# A minibinder against a putative pre-16S rRNA nuclease

The target is a putative pre-16S rRNA nuclease from the Patescibacteria group, or possibly one domain of it: MKGKTTIMNMGRVLAIDYGTKRVGLATAWAGLAEPLKVIQNDGTNALYATLQAVIEEIRPELIVVGLSENEMAEQTRTFVKNLKEYLWQSMEAVPEFVFTDETLSSAEVQRKLKEAGHRDLRQEMIDHYAAAQFLQEYLDLHQSSESQ

The starting binder has 93 residues: NNLDFRGLSAEEVIELSYAAGFHERIVEFYRSGRLTRRQAAEHAIEHARKIEARFGVRFRNVPPTPDVTAEELAALLEELRRFFEEFRREIRQ

Structure prediction before any mutation:
Amino acid sequence: MKGKTTIMNMGRVLAIDYGTKRVGLATAWAGLAEPLKVIQNDGTNALYATLQAVIEEIRPELIVVGLSENEMAEQTRTFVKNLKEYLWQSMEAVPEFVFTDETLSSAEVQRKLKEAGHRDLRQEMIDHYAAAQFLQEYLDLHQSSESQ
Amino acid sequence: NNLDFRGLSAEEVIELSYAAGFHERIVEFYRSGRLTRRQAAEHAIEHARKIEARFGVRFRNVPPTPDVTAEELAALLEELRRFFEEFRREIRQ
């Protein structure tokens, strides 16, 4: 009955842009996405604990994970498997996870920011905007599910 | 409050540039019916409060709750629009 809950009842959504060095986060409510933050990925359980804290604060009904191509896609799938296992040990309820295509989102964000005349951008300034972009694309595609 | 837009760091300019675009999406979604009045108000109030906290500005038309009249929402949206219009004008110089 997801389509019947309509745009008015969609709860919070969290987006994760997984990277081996950094993780970009975005949130959405009522169909509008915005960047949240970038967190560092040192390859330890500290990442999962940080993400659990974010998930507990946001209380998302859905987690959208960006999926790129090739080896990065496989690393992302492994990350999600490990995160779910971590959350299942620690939380009463683990939100639903879905993947969405994000192949060009980071490059698109960089291009848009450069076109707007912004100074040279550090990557840690971009990852959460890239997450917001693919989250908004996902929501636009699924908020009007019947039009798809 | 007068925020010195020309004294902003590169990160602050990026933040406000994105914030301006986000405001435009709130307005677009509200005008098109993708957001109810209450939902648009909730987004706009939160957006305004984040900007106040981040940049030390004060907006006059921020309602205490999203249970607003059409006139209250219009006043908030217009105040935010004018704020971002001035920001964009100042950084182009």

## The site

Binder helix 1 runs from target His118 and Tyr129, past Pro35 and Leu32, to Gln136 and Asp140. The following loop meets target Ala30, and helix 2 faces target Trp29 and Glu34. All the interfaces described here are generated by computer, and their effects on binding are predicted rather than measured.

Each trial makes substitutions in the best binder so far, called the parent, and is judged against it.

## Along helices 1 and 2

Trial 1 introduces Ile14Phe/Tyr18Leu, and the target is predicted to be engaged about as well as by the parent. Phe14 reaches target Leu113, Leu121, Met125 and Ile126 but gives up Tyr129, while the smaller Leu18 keeps Tyr129 and loses Pro35. Added and lost packing may cancel. The parent stays.

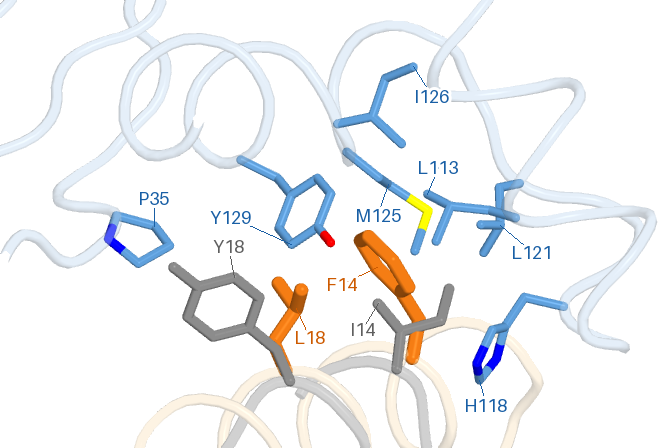
Ile14Phe/Tyr18Leu near target Pro35, Leu113, Met125 and Tyr129, with old side chains gray, new ones orange and target residues blue. The close-ups each come from a single predicted structure, whose polar contacts are dashed; the discussion ignores those that don't recur across predictions.

In trial 2, Ala10Pro/Tyr18Trp/Glu42Tyr seems to enhance predicted affinity. Trp18 offers a broader ring to the same target residues, Pro35 and Tyr129. Tyr42, in helix 2, still lies against target Trp29 and adds a hydrogen bond to Arg12. Position 10 has no stable contact before or after. Either aromatic could help, although neither is tested alone. All three substitutions carry forward.

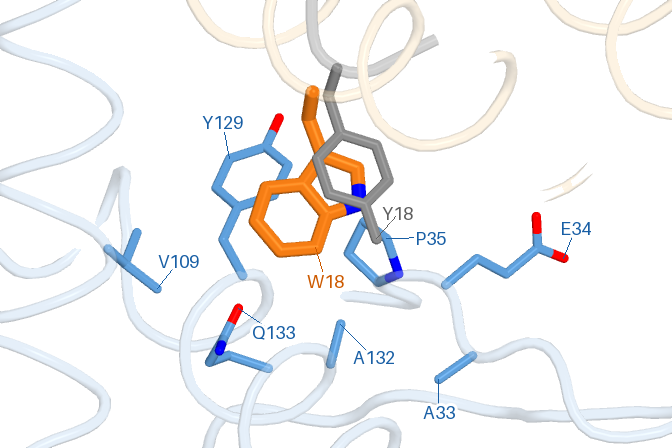
Tyr18Trp beside target Pro35, Tyr129 and Ala132.

Trial 3 places Glu15Ile/Arg25Pro on the binder, and predicted binding falls sharply. In the parent, Glu15 grazes target Tyr129, while Arg25 rests against Gln136 and forms a salt bridge with Asp140. The variant cannot be placed reliably on the target, so its contacts are unknown. Proline lacks a backbone amide hydrogen and may disrupt helix 1.

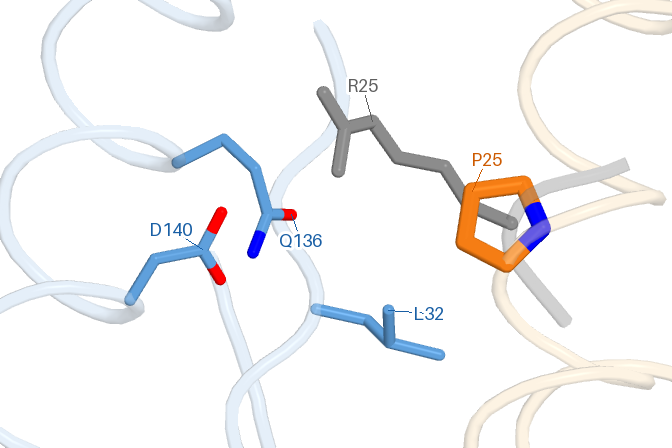
Arg25Pro with target Leu32, Gln136 and Asp140.

## Around target Trp29 and Leu32

For the Glu15Lys/His43Asn variant of trial 4, predicted binding deteriorates greatly. His43, in helix 2, hydrogen-bonds to the backbone of target Trp29 and sits against both Trp29 and Leu32. Asn43 retains only the Leu32 contact. Losing this combination of shape and polar fit is a plausible cause, but the charge reversal at binder position 15, still at the fringe of target Tyr129, may contribute.

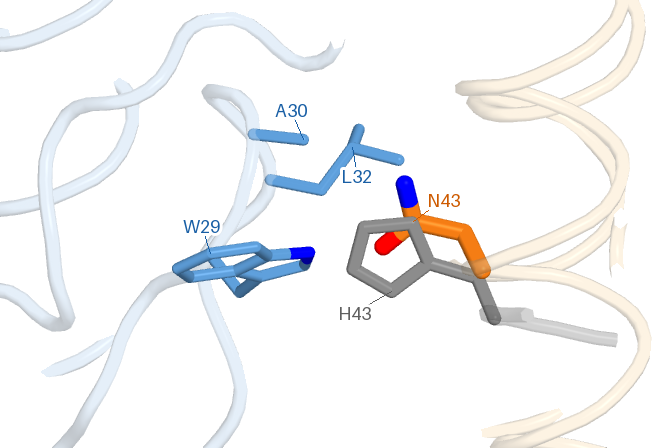
His43Asn facing target Trp29, Ala30 and Leu32.

Trial 5 tests Arg25Glu/Phe29Trp/Tyr42Phe, and the computed verdict is neutral. Glu25 abandons target Gln136 and Asp140, and Phe42 loses the hydrogen bond to Arg12. In exchange, the binder's Trp29 extends from target Leu32 to Gly31 and Gln136, and binder Glu46 pairs with Arg12. These gains may offset the losses, which include the loop's contacts with target Ala30 and Gln143. Nothing carries forward.

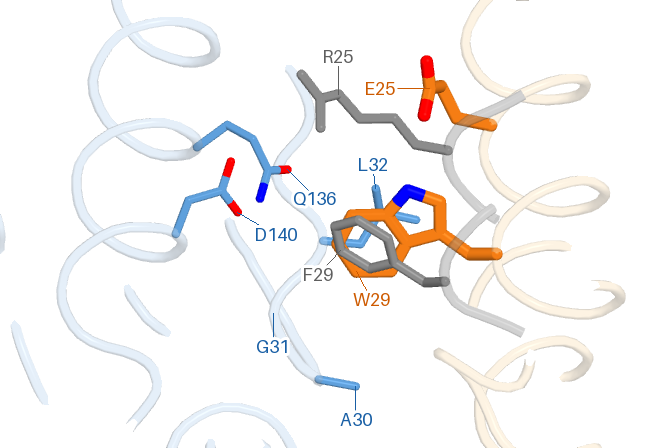
Phe29Trp and Arg25Glu around target Gly31, Leu32, Gln136 and Asp140.

## Helix 1 and the connecting loop

With Ile14Ala/Glu15Gln/Leu35His in trial 6, binding is expected to decrease. Ile14 lies among target Leu113, His118, Leu121 and Tyr129, a largely hydrophobic patch where alanine reaches only Leu121. Gln15 remains peripheral. In the loop, His35 trades packing against target Ala30 for a hydrogen bond to its backbone and contact with Leu32. The underfilled patch is one likely cost.

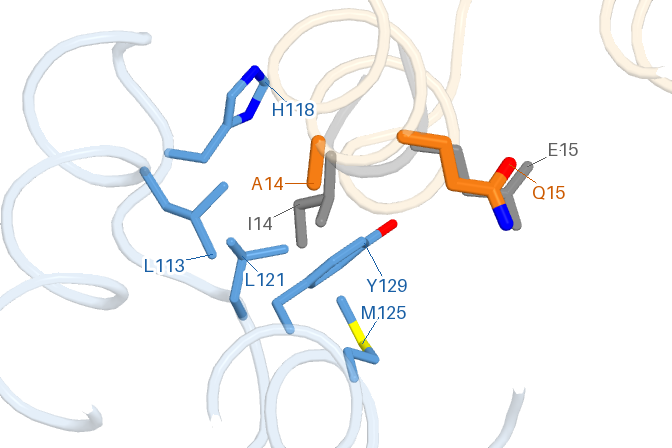
Ile14Ala/Glu15Gln near target Leu113, His118, Leu121 and Tyr129.

With Pro10Leu/Arg34His in place in trial 7, the modelled target is engaged far less well. Leu10 gains contacts with target His118, Leu121 and Met125, but binder Ile14 loses His118. In the loop, Arg34 had a salt bridge to target Asp140 and a hydrogen bond to Gln143, whereas His34 meets only Glu146. Binder Tyr42 also loses its bond to target Arg12. The new packing apparently cannot repay these scattered losses.

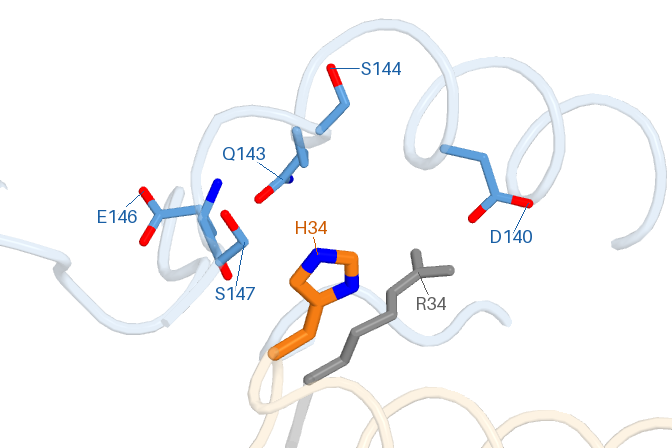
Arg34His with target Asp140, Gln143 and Glu146.

In trial 8, Ile14Ser/Glu15Met seems to diminish predicted affinity greatly. Small, polar Ser14 keeps no lasting hold on the hydrophobic patch, and Met15 only skims target Tyr129, as glutamate did. The loss exceeds that with alanine, consistent with a need for nonpolar bulk at position 14, although the accompanying substitutions differ.

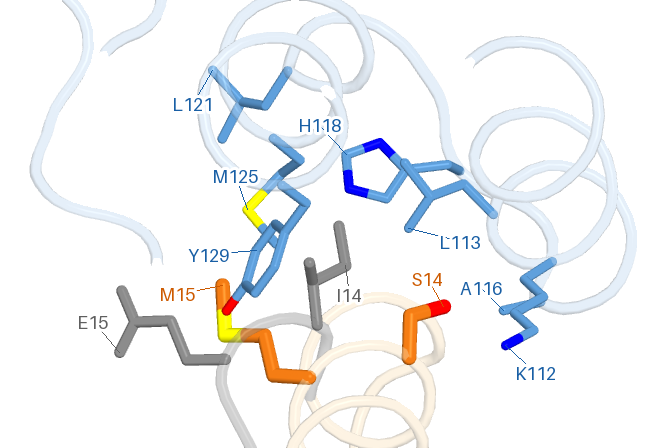
Ile14Ser/Glu15Met beside target Leu113, Leu121 and Tyr129.

Trial 9 puts Ser17Thr/Lys50Thr on the binder, and predicted binding stays about flat. Thr17 brushes target Leu113 and Ala116, where serine had no stable contact, and binder Trp18 picks up target Val109. Thr50, in helix 2, gives up the salt bridge to target Glu34. That ion pair may be worth little, or the new contacts may compensate. The parent is retained.

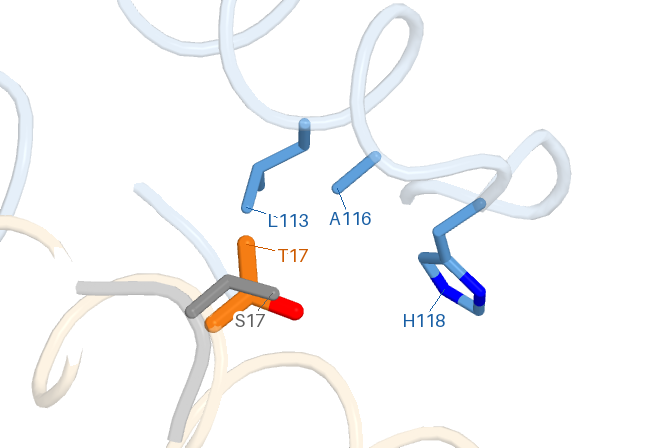
Ser17Thr near target Leu113, Ala116 and His118.

For Arg25Ile/Leu35Arg in trial 10, predicted binding deteriorates severely. The parent uses these positions to contact target Gln136, Asp140 and Ala30, but the variant yields no trustworthy bound arrangement. Since trial 5 tolerates Glu25, the missing salt bridge alone is an unlikely explanation. Branched isoleucine may suit the helix poorly, or charged arginine may be a poor partner for target Ala30.

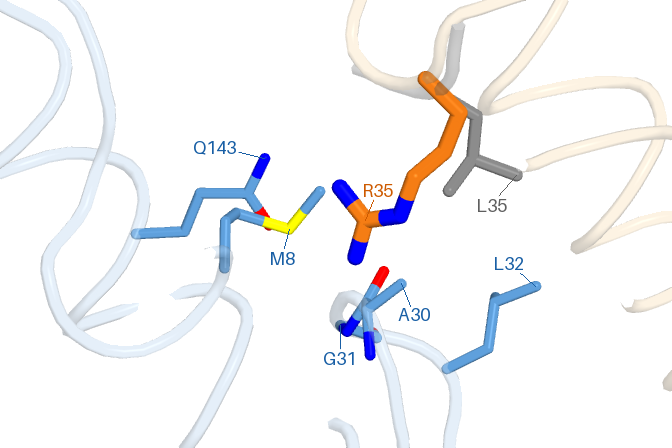
Leu35Arg, overlaid on the parent's pose, near target Ala30, Gly31 and Leu32.

Trial 11 tests Ile14Ala/Glu15Leu, and the computed verdict is a loss. Ala14 only grazes target Leu113, Leu121 and Tyr129, and Leu15 stays at the margin of Tyr129. This again suggests that position 14 needs bulk. However, every variant with a small residue there also replaces Glu15, and every Glu15 replacement has fared worse, so the effects cannot be separated.

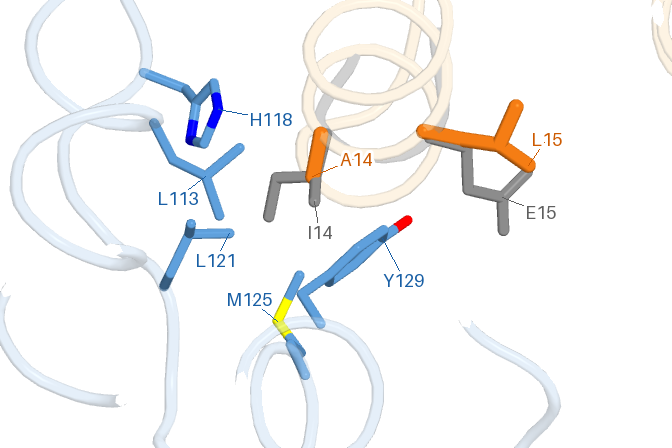
Ile14Ala/Glu15Leu with target Leu113, Leu121 and Tyr129.

## The target's strands and hydrophobic patch

With Phe29Trp/Lys50Met in trial 12, binding is expected to decrease steeply. The binder's Trp29 again adds target Gly31 and Gln136 to its Leu32 contact, while binder Leu35 again leaves target Ala30. Met50 loses the salt bridge to target Glu34. Similar changes appear separately in the neutral trials 5 and 9, so the contacts do not explain a drop this large.

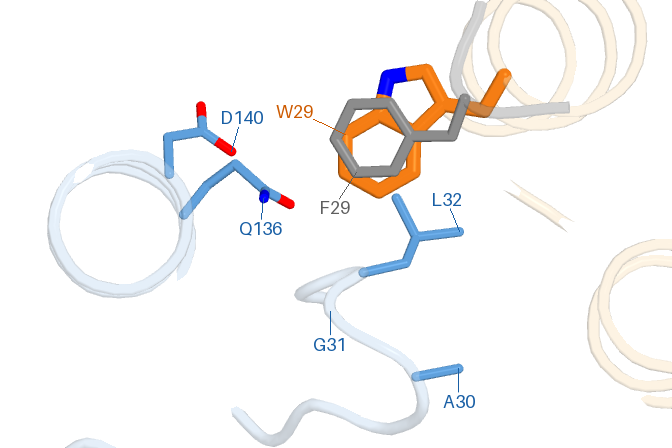
Phe29Trp against target Gly31, Leu32 and Gln136.

With Tyr42Ile/Ile91Thr in place in trial 13, the target is predicted to be engaged better. Ile42 keeps the contact with target Trp29 and forgoes the hydrogen bond to Arg12. Position 91, in helix 3, has no stable target contact with either side chain. Nonpolar contact with the target's indole ring appears sufficient at position 42, but the source of the gain is unclear. Both substitutions enter the parent.

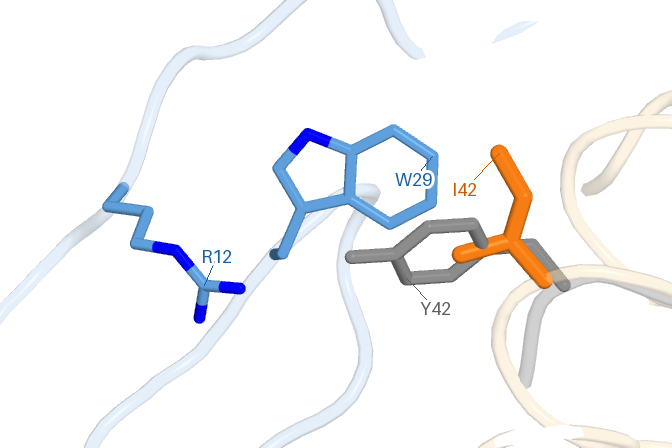
Tyr42Ile beside target Arg12 and Trp29.

In trial 14, Ile14Val/Arg25Met seems to leave predicted affinity intact. Val14 loses target Met125, which Ile14 reaches in this parent, but holds the rest of the patch. Arg25 no longer bridges to target Asp140 here, and Met25 preserves its Gln136 contact while adding Leu32. Binder Trp18 loses target Ala132. These modest exchanges appear to balance, and the parent stays.

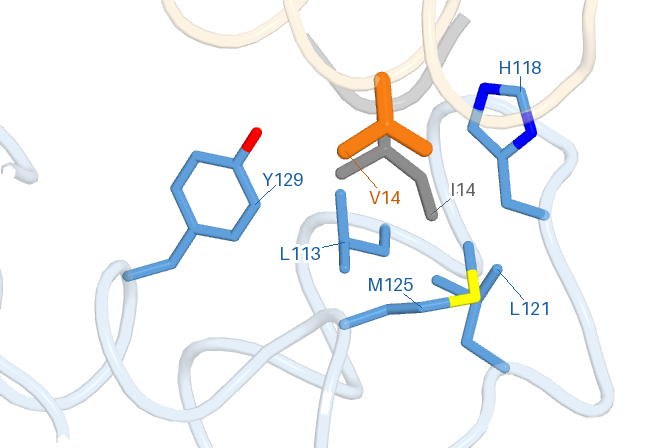
Ile14Val among target Leu113, His118, Leu121, Met125 and Tyr129.

Trial 15 places Ile14Leu/Phe29Lys on the binder, and predicted binding rises. Leu14 keeps target Leu113, Leu121 and Tyr129 while releasing His118 and Met125. Lys29 preserves phenylalanine's contact with target Leu32 and takes over the salt bridge to Asp140 from binder Arg34. Lysine's hydrocarbon stem and charged tip plausibly suit this boundary between nonpolar and acidic surface, though the credit may be shared with Leu14. Both are kept.

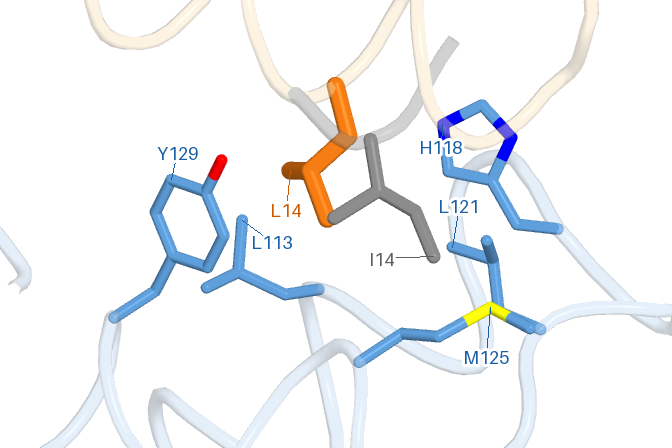
Ile14Leu among target Leu113, Leu121, Met125 and Tyr129.

## The whole interface

The best design comes from trial 15 and carries Ala10Pro/Ile14Leu/Tyr18Trp/Phe29Lys/Glu42Ile/Ile91Thr. It is predicted to bind far better than the starting design, through a confidently modelled interface.

Its sequence is: NNLDFRGLSPEEVLELSWAAGFHERIVEKYRSGRLTRRQAAIHAIEHARKIEARFGVRFRNVPPTPDVTAEELAALLEELRRFFEEFRRETRQ

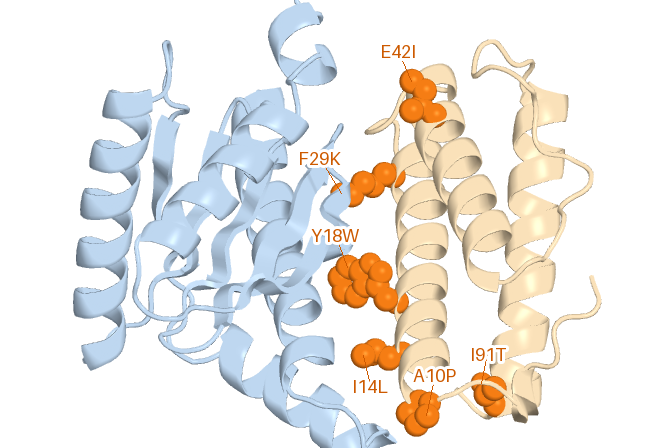
The final complex, with the target pale blue, the binder pale orange and side chains that differ from the start as orange spheres.

The predictions favor a helix 1 that presents a medium or large hydrophobic residue at position 14 to target Leu113, Leu121 and Tyr129, and a broad aromatic at 18 to Pro35 and Tyr129. Further along, they favor Phe22 against target Leu32, a long, unbranched side chain at 25 near Gln136, and lysine at 29 spanning Leu32 and Asp140. From the loop and helix 2, they favor Leu35 against target Ala30, a nonpolar residue at 42 against Trp29, and His43 bonded to the backbone of that tryptophan.

They disfavor alanine or serine at binder position 14, proline or isoleucine at 25, histidine or arginine at 35, asparagine at 43 and replacement of Glu15. The pairs Pro10Leu/Arg34His and Phe29Trp/Lys50Met are also disfavored. Because every substitution is tested alongside others, these preferences remain inferences from combinations, and extra contacts alone do not ensure better predicted binding.